A phenylalanine on one of the target's helices marks this site, with a leucine a turn away and a loop of mixed hydrophobic and charged residues alongside. The target is a metallo-beta-lactamase domain-containing protein from Candidatus Woesebacteria, and the binder is an 86-residue minibinder.

Target sequence: MLTIYRLSVGQLQSNCYLAVDQKSNDCMIVDPGDDAEYIIKKITEIGAKPRLIVATHAHFDHVMAVFELKLTYKIPFYMHHRDEFLLKNARSSSLYFTGVDPLIDPPKIDMYFKNGSVIKQGENTFRIVWTPGHTPGSCTLYCQKEKLAFVGDLLFADSTKGRYDFSYSDEKLLDKSIRIIMKFPGDTTLYSGHGNKFLLKAVKKYFKTNFRIPRVSVLGDDPLRRSCSEAR

Starting binder: MSSSSSGGRGLGNYPLTKDPFERLHKVLDRVLAQDVSLKILQKVDRMLSYVTEEEYKKNLGDDYETFKKKVEEFDKKLKKKAEEER

Predicted starting complex, target first:
Amino acid sequence: MLTIYRLSVGQLQSNCYLAVDQKSNDCMIVDPGDDAEYIIKKITEIGAKPRLIVATHAHFDHVMAVFELKLTYKIPFYMHHRDEFLLKNARSSSLYFTGVDPLIDPPKIDMYFKNGSVIKQGENTFRIVWTPGHTPGSCTLYCQKEKLAFVGDLLFADSTKGRYDFSYSDEKLLDKSIRIIMKFPGDTTLYSGHGNKFLLKAVKKYFKTNFRIPRVSVLGDDPLRRSCSEAR
Amino acid sequence: MSSSSSGGRGLGNYPLTKDPFERLHKVLDRVLAQDVSLKILQKVDRMLSYVTEEEYKKNLGDDYETFKKKVEEFDKKLKKKAEEER
């Protein structure tokens, strides 16, 4: 039996999750994006025992507390290798989007995810599903027994999908990835990288229809389109 | 995995490799080379506190004495910045 704690962290208010096994108090830390001291305080308050850190993807707002937590708890960091370039650039991205240089890089990845990788935590099994599109290495962590999944920035409670306007993003892959998770049971609870948790069935009707809604302009400018990607 | 528990607050039994220590050394270089906020200095101070002296010696080897001098310089910078922002 898992208890899921949600901590909203950093300037972008990303979700750090603590997945705690009720019997052992063993804890998986998911997407510790910022505010390591706050995360540590919560872990102490609940009596959790951190065993690993995982990132669903390596945008800076999901990984900037990894190093401090790794030092604190002496635990391994897991992520998909296709996001390693984002991890290496996370400090620069943080500076660009927040205006503040954190001066600290996330650490190296200790264990790479692959599609179909398994993480065991007590009696619970998380299956790693590669769900690219938002980033090349985005993954979903699915626990069938507990009827839950950590989906990162794949899909949100309001039925919006993650951004795909970065140079490394791919809308077609993102849509394919969403269709993969739509095959999960409808009573699966999704924990997104931002905002509230939701049941898959709450959004499943939207993605089962073949109705094509006229495209609304994607808001937000990607300043990397001209300055960074073209300079390469 | 190799042997035995390292010190500190860790609940896991996963010894740190050299990468975290090399990275901490690089962070010290960055914060000593420029004017940084008190919040960042306090974060670095906290990160340095999570690792025992024995762990630093083991993983930094010949670089330990240089690292130690940089920590002493960092401590002076932290105290000066804290006083200036009081």

Every structure and binding change described here is a computational prediction, not an observation. Each round alters the incumbent, the best design so far, and is compared with it. Replacements are always in the binder.

What does R23W+K43Y do, in the binder's first and second helices? The modelled interaction gets much weaker. R23 lay against target F67 and P107 and hydrogen-bonded to the P106 backbone, while K43 rested on target I104. With the aromatics, no reliable pose emerges, so neither can be singled out.

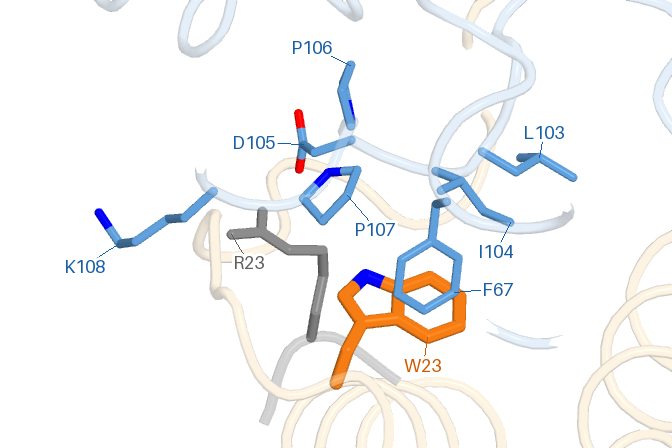
R23W near target F67, P106 and P107, with the old side chain gray, the new one orange and target residues blue. Here and below, any dashes link polar atoms that lie close in one sampled model; a bond that most other predictions lack is treated as absent in the text.

How does Y50L+E55L fare, in the second and third helices? Predicted strength is about level, and the incumbent stays. Y50 hydrogen-bonded to target E68 and covered L71 and T72, while E55 paired with target K74. The binder now docks differently, with L50 grazing target R91 and L55 making no lasting contact, so the tie says little about the original contacts.

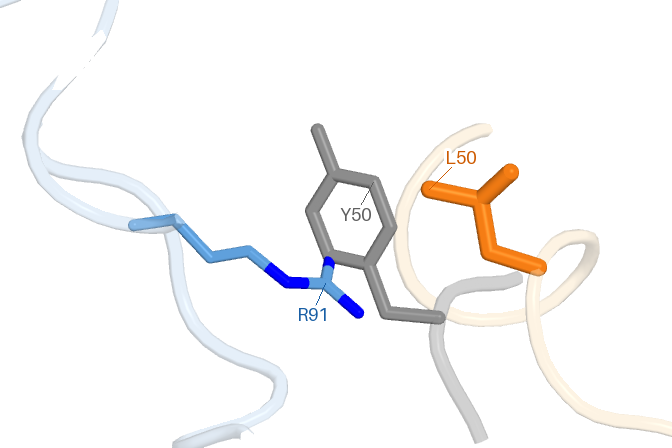
Y50L near target R91, with the old binder overlaid on the new pose.

What follows from L16M+P20G+R30K, in the leading loop and first helix? A weaker modelled interaction. M16 trades target K70 and K74 for L71, and G20 keeps little of proline's contact with target F67. K30 loses arginine's salt bridge to target D105 and hydrogen bond to the L103 backbone, yet remains near the like-charged R91. Any of these losses could contribute.

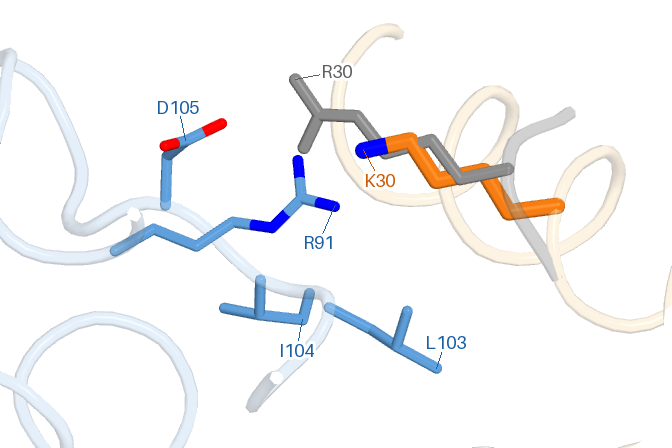
R30K beside target R91, L103 and D105.

What about Y14A+L16R, both in the leading loop? The modelled interaction weakens. Y14 lay against target I75, P76 and D110 and paired backbones with K74, whereas alanine only brushes D110. R16 leaves target K70 and K74 for a backbone hydrogen bond with D110. The pose shifts and binder P20 leaves target F67, suggesting that this loop helps position the helix.

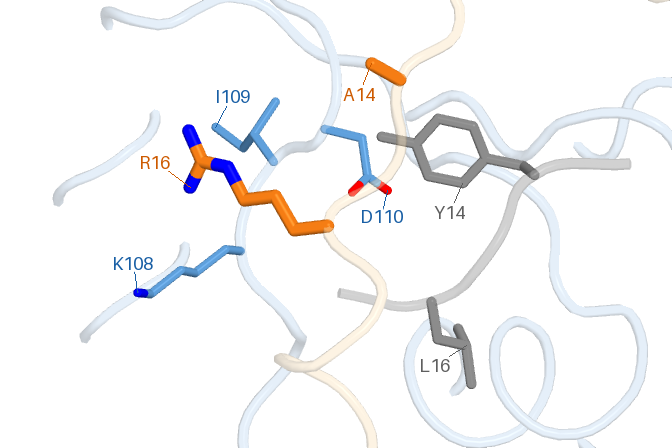
Y14A+L16R near target K108 and D110, with the old binder overlaid on the new pose.

Where does L11E+R30W lead, in the loop and first helix? To a weaker interaction in the model. Position 11 hardly reaches the target with either side chain. W30 touches target L103 but gives up arginine's polar bonds, and binder M47 loses target F67. Those losses plausibly outweigh the contacts gained elsewhere.

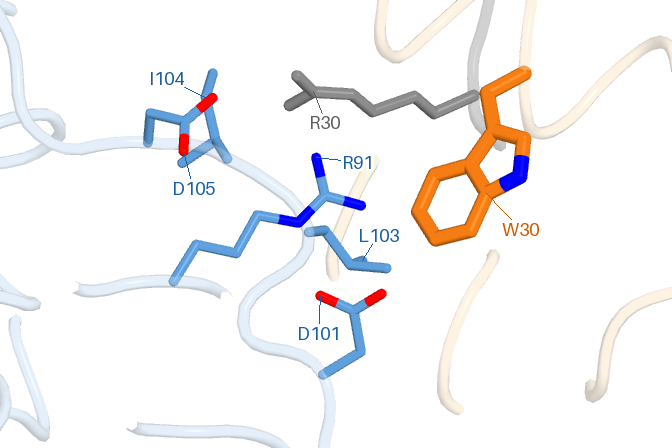
R30W beside target R91, L103 and D105.

How does N13T+R23H+L24E compare, in the same two segments? The modelled interaction is far weaker, with no dependable pose. N13 only skimmed target K74, but R23 and L24 both met target F67, and L24 also met L71. Histidine lacks arginine's reach, and glutamate would bring charge to a hydrophobic patch, so both are suspects.

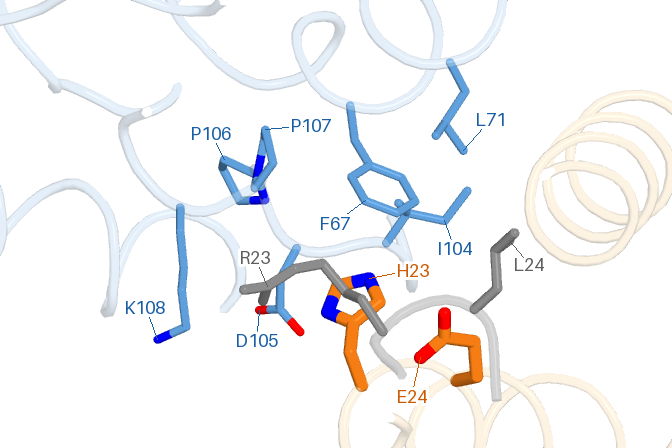
R23H+L24E near target F67, L71 and P107.

What happens with G10Y+Y14D in the leading loop? The model predicts a weaker interaction. Position 10 swaps a faint contact with target K74 for one with R51. D14 loses all of tyrosine's steady contacts, and its charge may sit poorly near target D110. As with alanine, removing the ring is a likely cost.

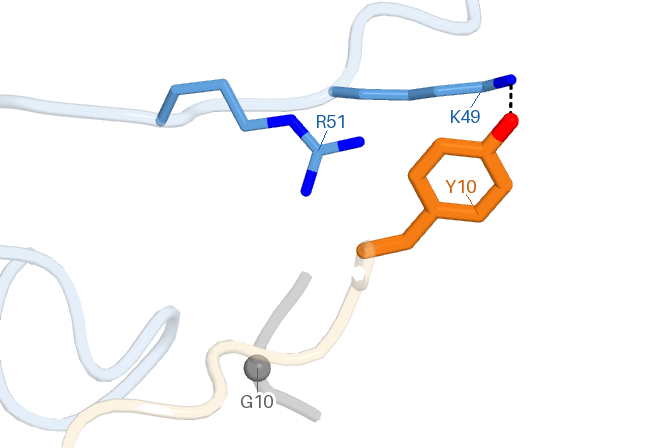
G10Y near target K49 and R51, with the old binder overlaid on the new pose.

What comes of R30F+Y50R+E55Y, one in each helix? The modelled interaction weakens sharply. Together they remove the side chains that paired with target D105, covered L71 and paired with K74. No trustworthy pose remains to show which matters most.

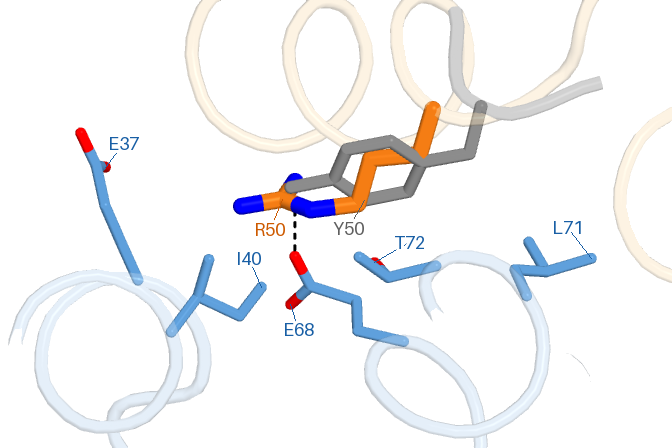
Y50R near target E68, L71 and T72.

What does L11E+V51A do, in two loops? The modelled interaction gets stronger, and this design becomes the incumbent. E11 still just grazes target R51, and A51 drops valine's faint touch on target L71. Elsewhere, binder R23 gains a salt bridge to target D105, and Y50 moves its hydrogen bond from target E68 to the L71 backbone. The benefit may be indirect, since the replaced residues' own contacts do not explain it.

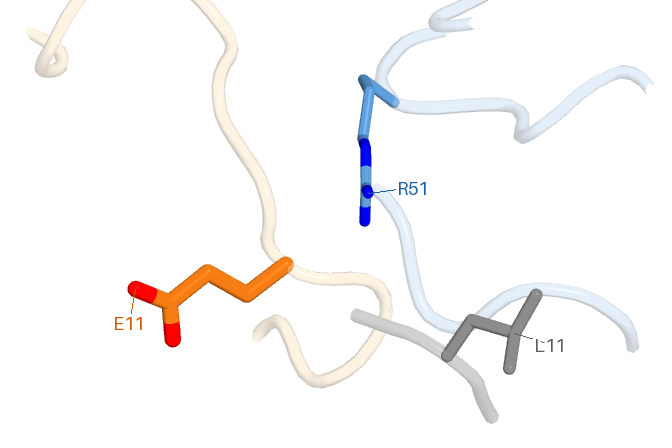
L11E near target R51, with the old binder overlaid on the new pose.

How does K43Y+M47R fare in the second helix? It yields a much weaker modelled interaction. M47 nestled among target F67, E68, L71 and I104, with K43 against E68 and I104. The binder adopts another pose, with Y43 on target F67 and R47 paired with D105. Methionine's mostly hydrophobic pocket probably suits arginine poorly, though K43Y has now featured in both of its rounds' setbacks.

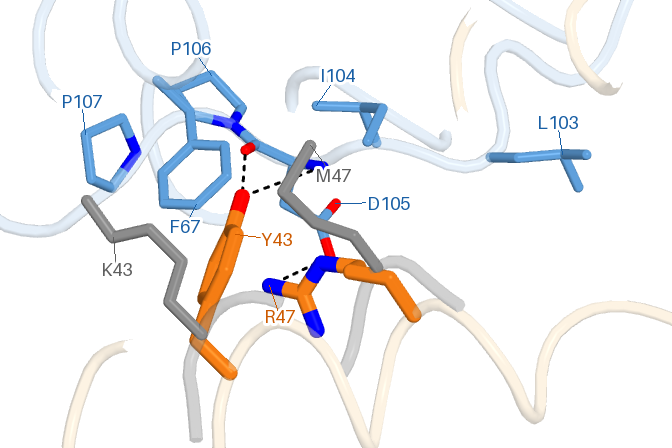
K43Y+M47R near target F67, I104 and D105, with the old binder overlaid on the new pose.

What about G8Y+V36Y, in two loops? The modelled interaction becomes far weaker. Position 8, previously unengaged, reaches a new patch including target Y78, M111 and F113, while position 36 stays on target L103. The pose shifts, and binder R23 loses target D105 as K43 loses I104. The new patch seems to come at the main site's expense.

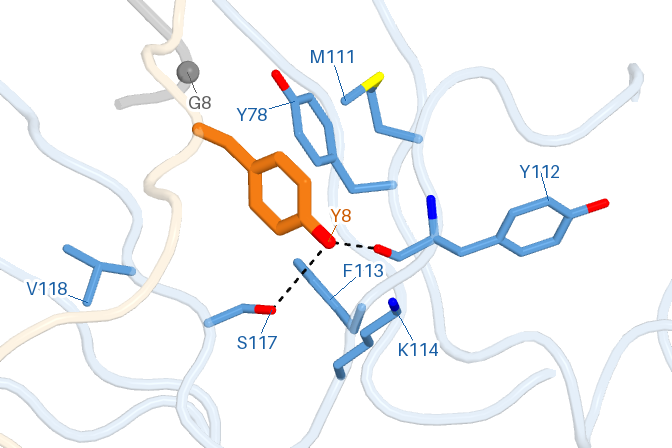
G8Y near target Y78, M111 and F113, with the old binder overlaid on the new pose.

What results from L24Y+Y50H, in the first and second helices? Again the modelled interaction is much weaker. Y24 keeps leucine's partners, target F67 and L71. H50 hydrogen-bonds to target T72 but loses the backbone bonds to L71 and K74. Binder R23 also loses its bridge to target D105, perhaps because the bulkier Y24 nudges the helix.

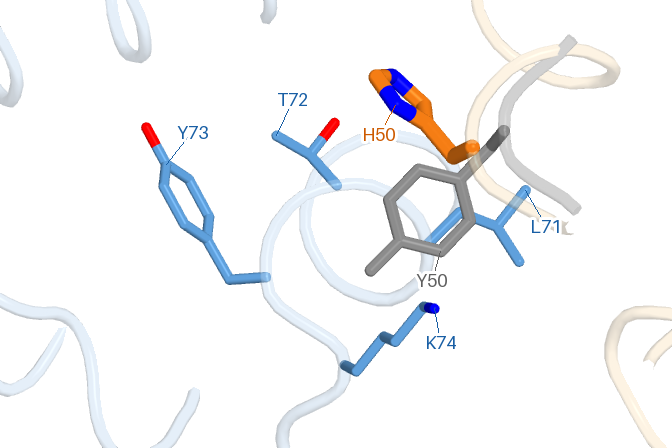
Y50H beside target L71, T72 and K74.

Where does S6G+P20D lead, near the N-terminus and in the first helix? The modelled interaction grows much stronger, making this the incumbent. Position 6 has no lasting contact before or after. D20 keeps proline's contact with target F67 and adds a salt bridge to K70, while binder L16 gains target L71. The charge pair is a plausible contributor, though it is not tested alone.

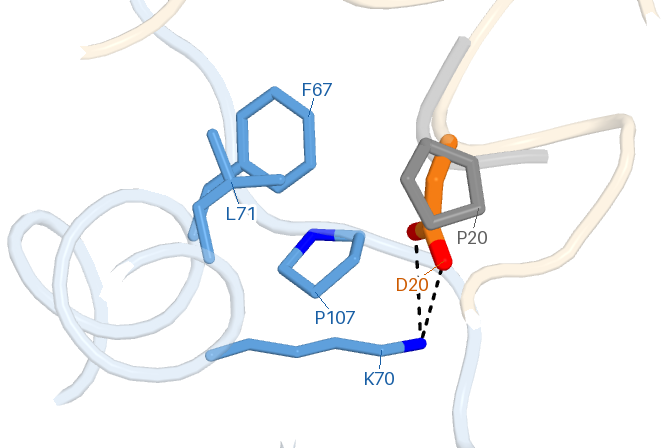
P20D beside target F67 and K70.

How does Q34M+Y50F compare, in the loop after the first helix and in the second helix? Predicted strength hardly changes, so the incumbent stands. M34 settles on target L103, which glutamine only brushed. F50 keeps tyrosine's contacts with target L71, T72 and K74, suggesting that the hydroxyl is dispensable.

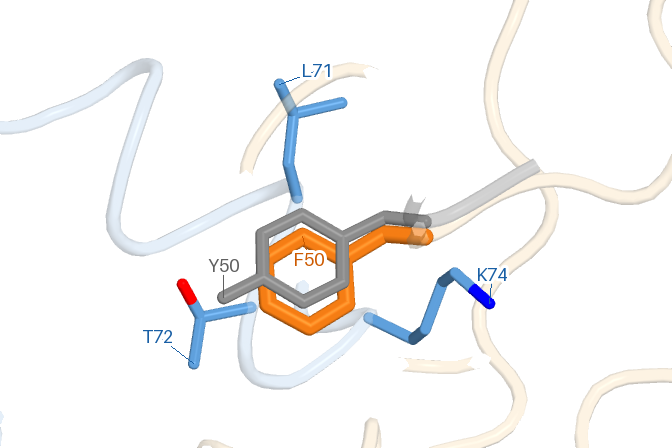
Y50F beside target L71, T72 and K74.

What follows from V27A+R30K in the first helix? The model gives a weaker interaction. A27 still meets target I104, with less surface to offer. K30 this time keeps the polar bonds to target L103 and D105 but loses arginine's snug fit against R91 and L103. Binder R23 also loses target D105, so the smaller side chains may loosen the hold on this loop.

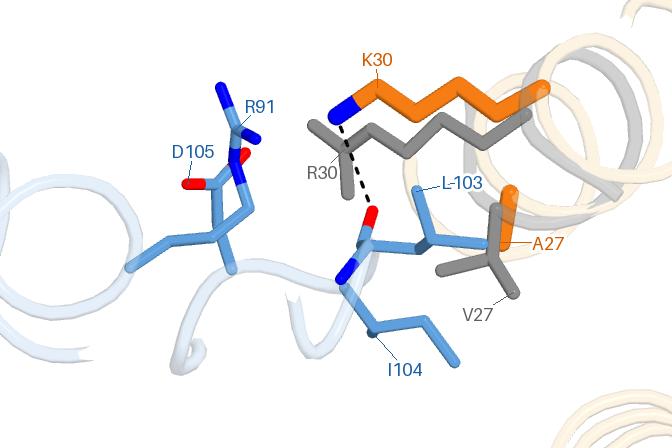
V27A+R30K beside target R91, L103, I104 and D105.

What does E11D+L16Y+D20N do, in the leading loop and first helix? The modelled interaction holds roughly steady, and the incumbent is kept. D11 remains peripheral. Y16 leaves target K70 but hydrogen-bonds to the L71 backbone, while neutral N20 keeps target F67 and loses the K70 salt bridge. Either the new contacts compensate, or that bridge matters less than it seemed.

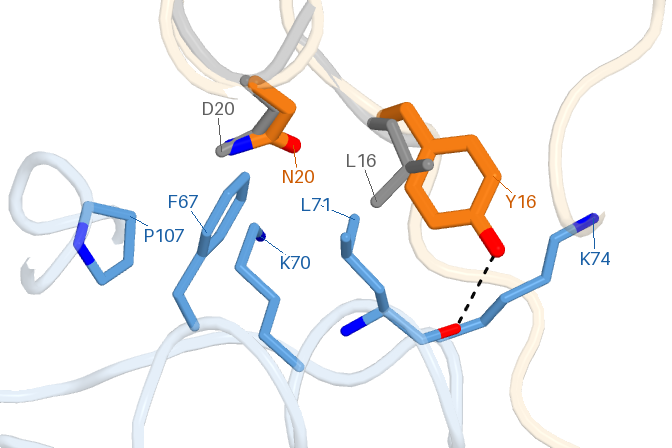
L16Y+D20N near target F67, K70, L71 and K74.

How does Q34R+K43R+Y50H fare, in the connecting loop and second helix? The modelled interaction strengthens, giving a new incumbent. R34 rests on target L103 and forms a salt bridge to D101, despite the nearby R91. R43 keeps lysine's bridge to target E68 but gives up E37 and I104. H50 retains tyrosine's contacts and adds a hydrogen bond to target T72. Credit cannot be divided, but histidine's fit here points to L24Y as the likelier problem in their earlier pairing.

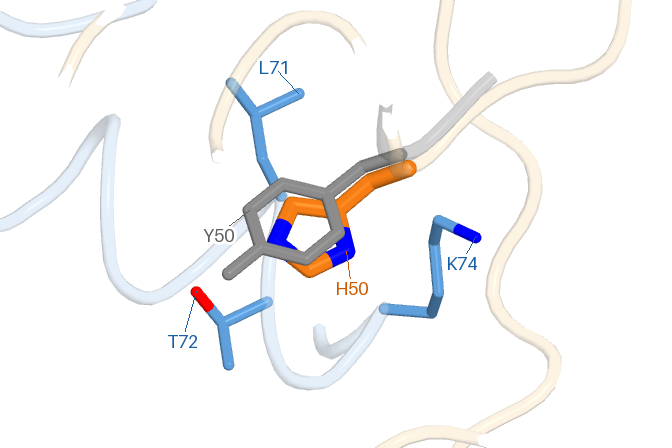
Y50H beside target L71, T72 and K74.

This design is the overall best. It carries S6G+L11E+P20D+Q34R+K43R+Y50H+V51A, and its predicted interaction is much stronger than the starting binder's.

Final binder: MSSSSGGGRGEGNYPLTKDDFERLHKVLDRVLARDVSLKILQRVDRMLSHATEEEYKKNLGDDYETFKKKVEEFDKKLKKKAEEER

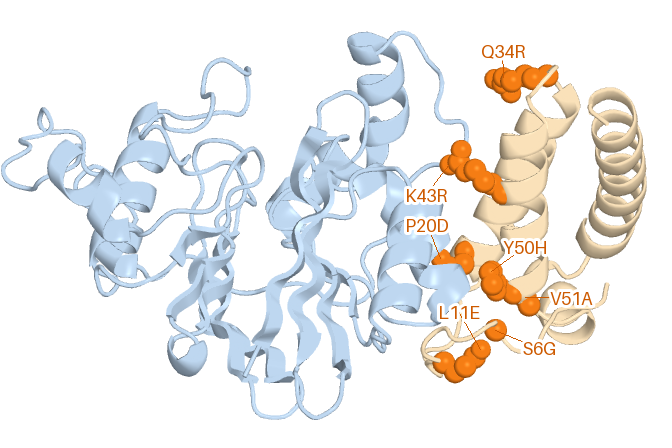
The final complex, with the target pale blue, the binder pale orange and side chains that differ from the start as orange spheres.

The predictions favor a hydrophobic centre of moderate bulk: binder L24, V27 and M47 over target F67, L71 and I104. Around it, they favor arginines at binder 23 and 30 for target D105 and the neighbouring backbone, arginine at 34 for D101, and positive residues at 43 and 46 for E68 and E37. Aspartate at binder 20 suits target K70, though asparagine is tolerated alongside L16Y. Binder Y14 holds the leading loop against target K74 to P76, and position 50 accepts tyrosine, phenylalanine or histidine over target L71 and T72.

These replacements were all tested in combination, but the predictions argue against charge or extra bulk in the centre, replacing R23 or R30, losing the ring at 14, placing tyrosine at 43, and reaching for new surface at the cost of the main pose.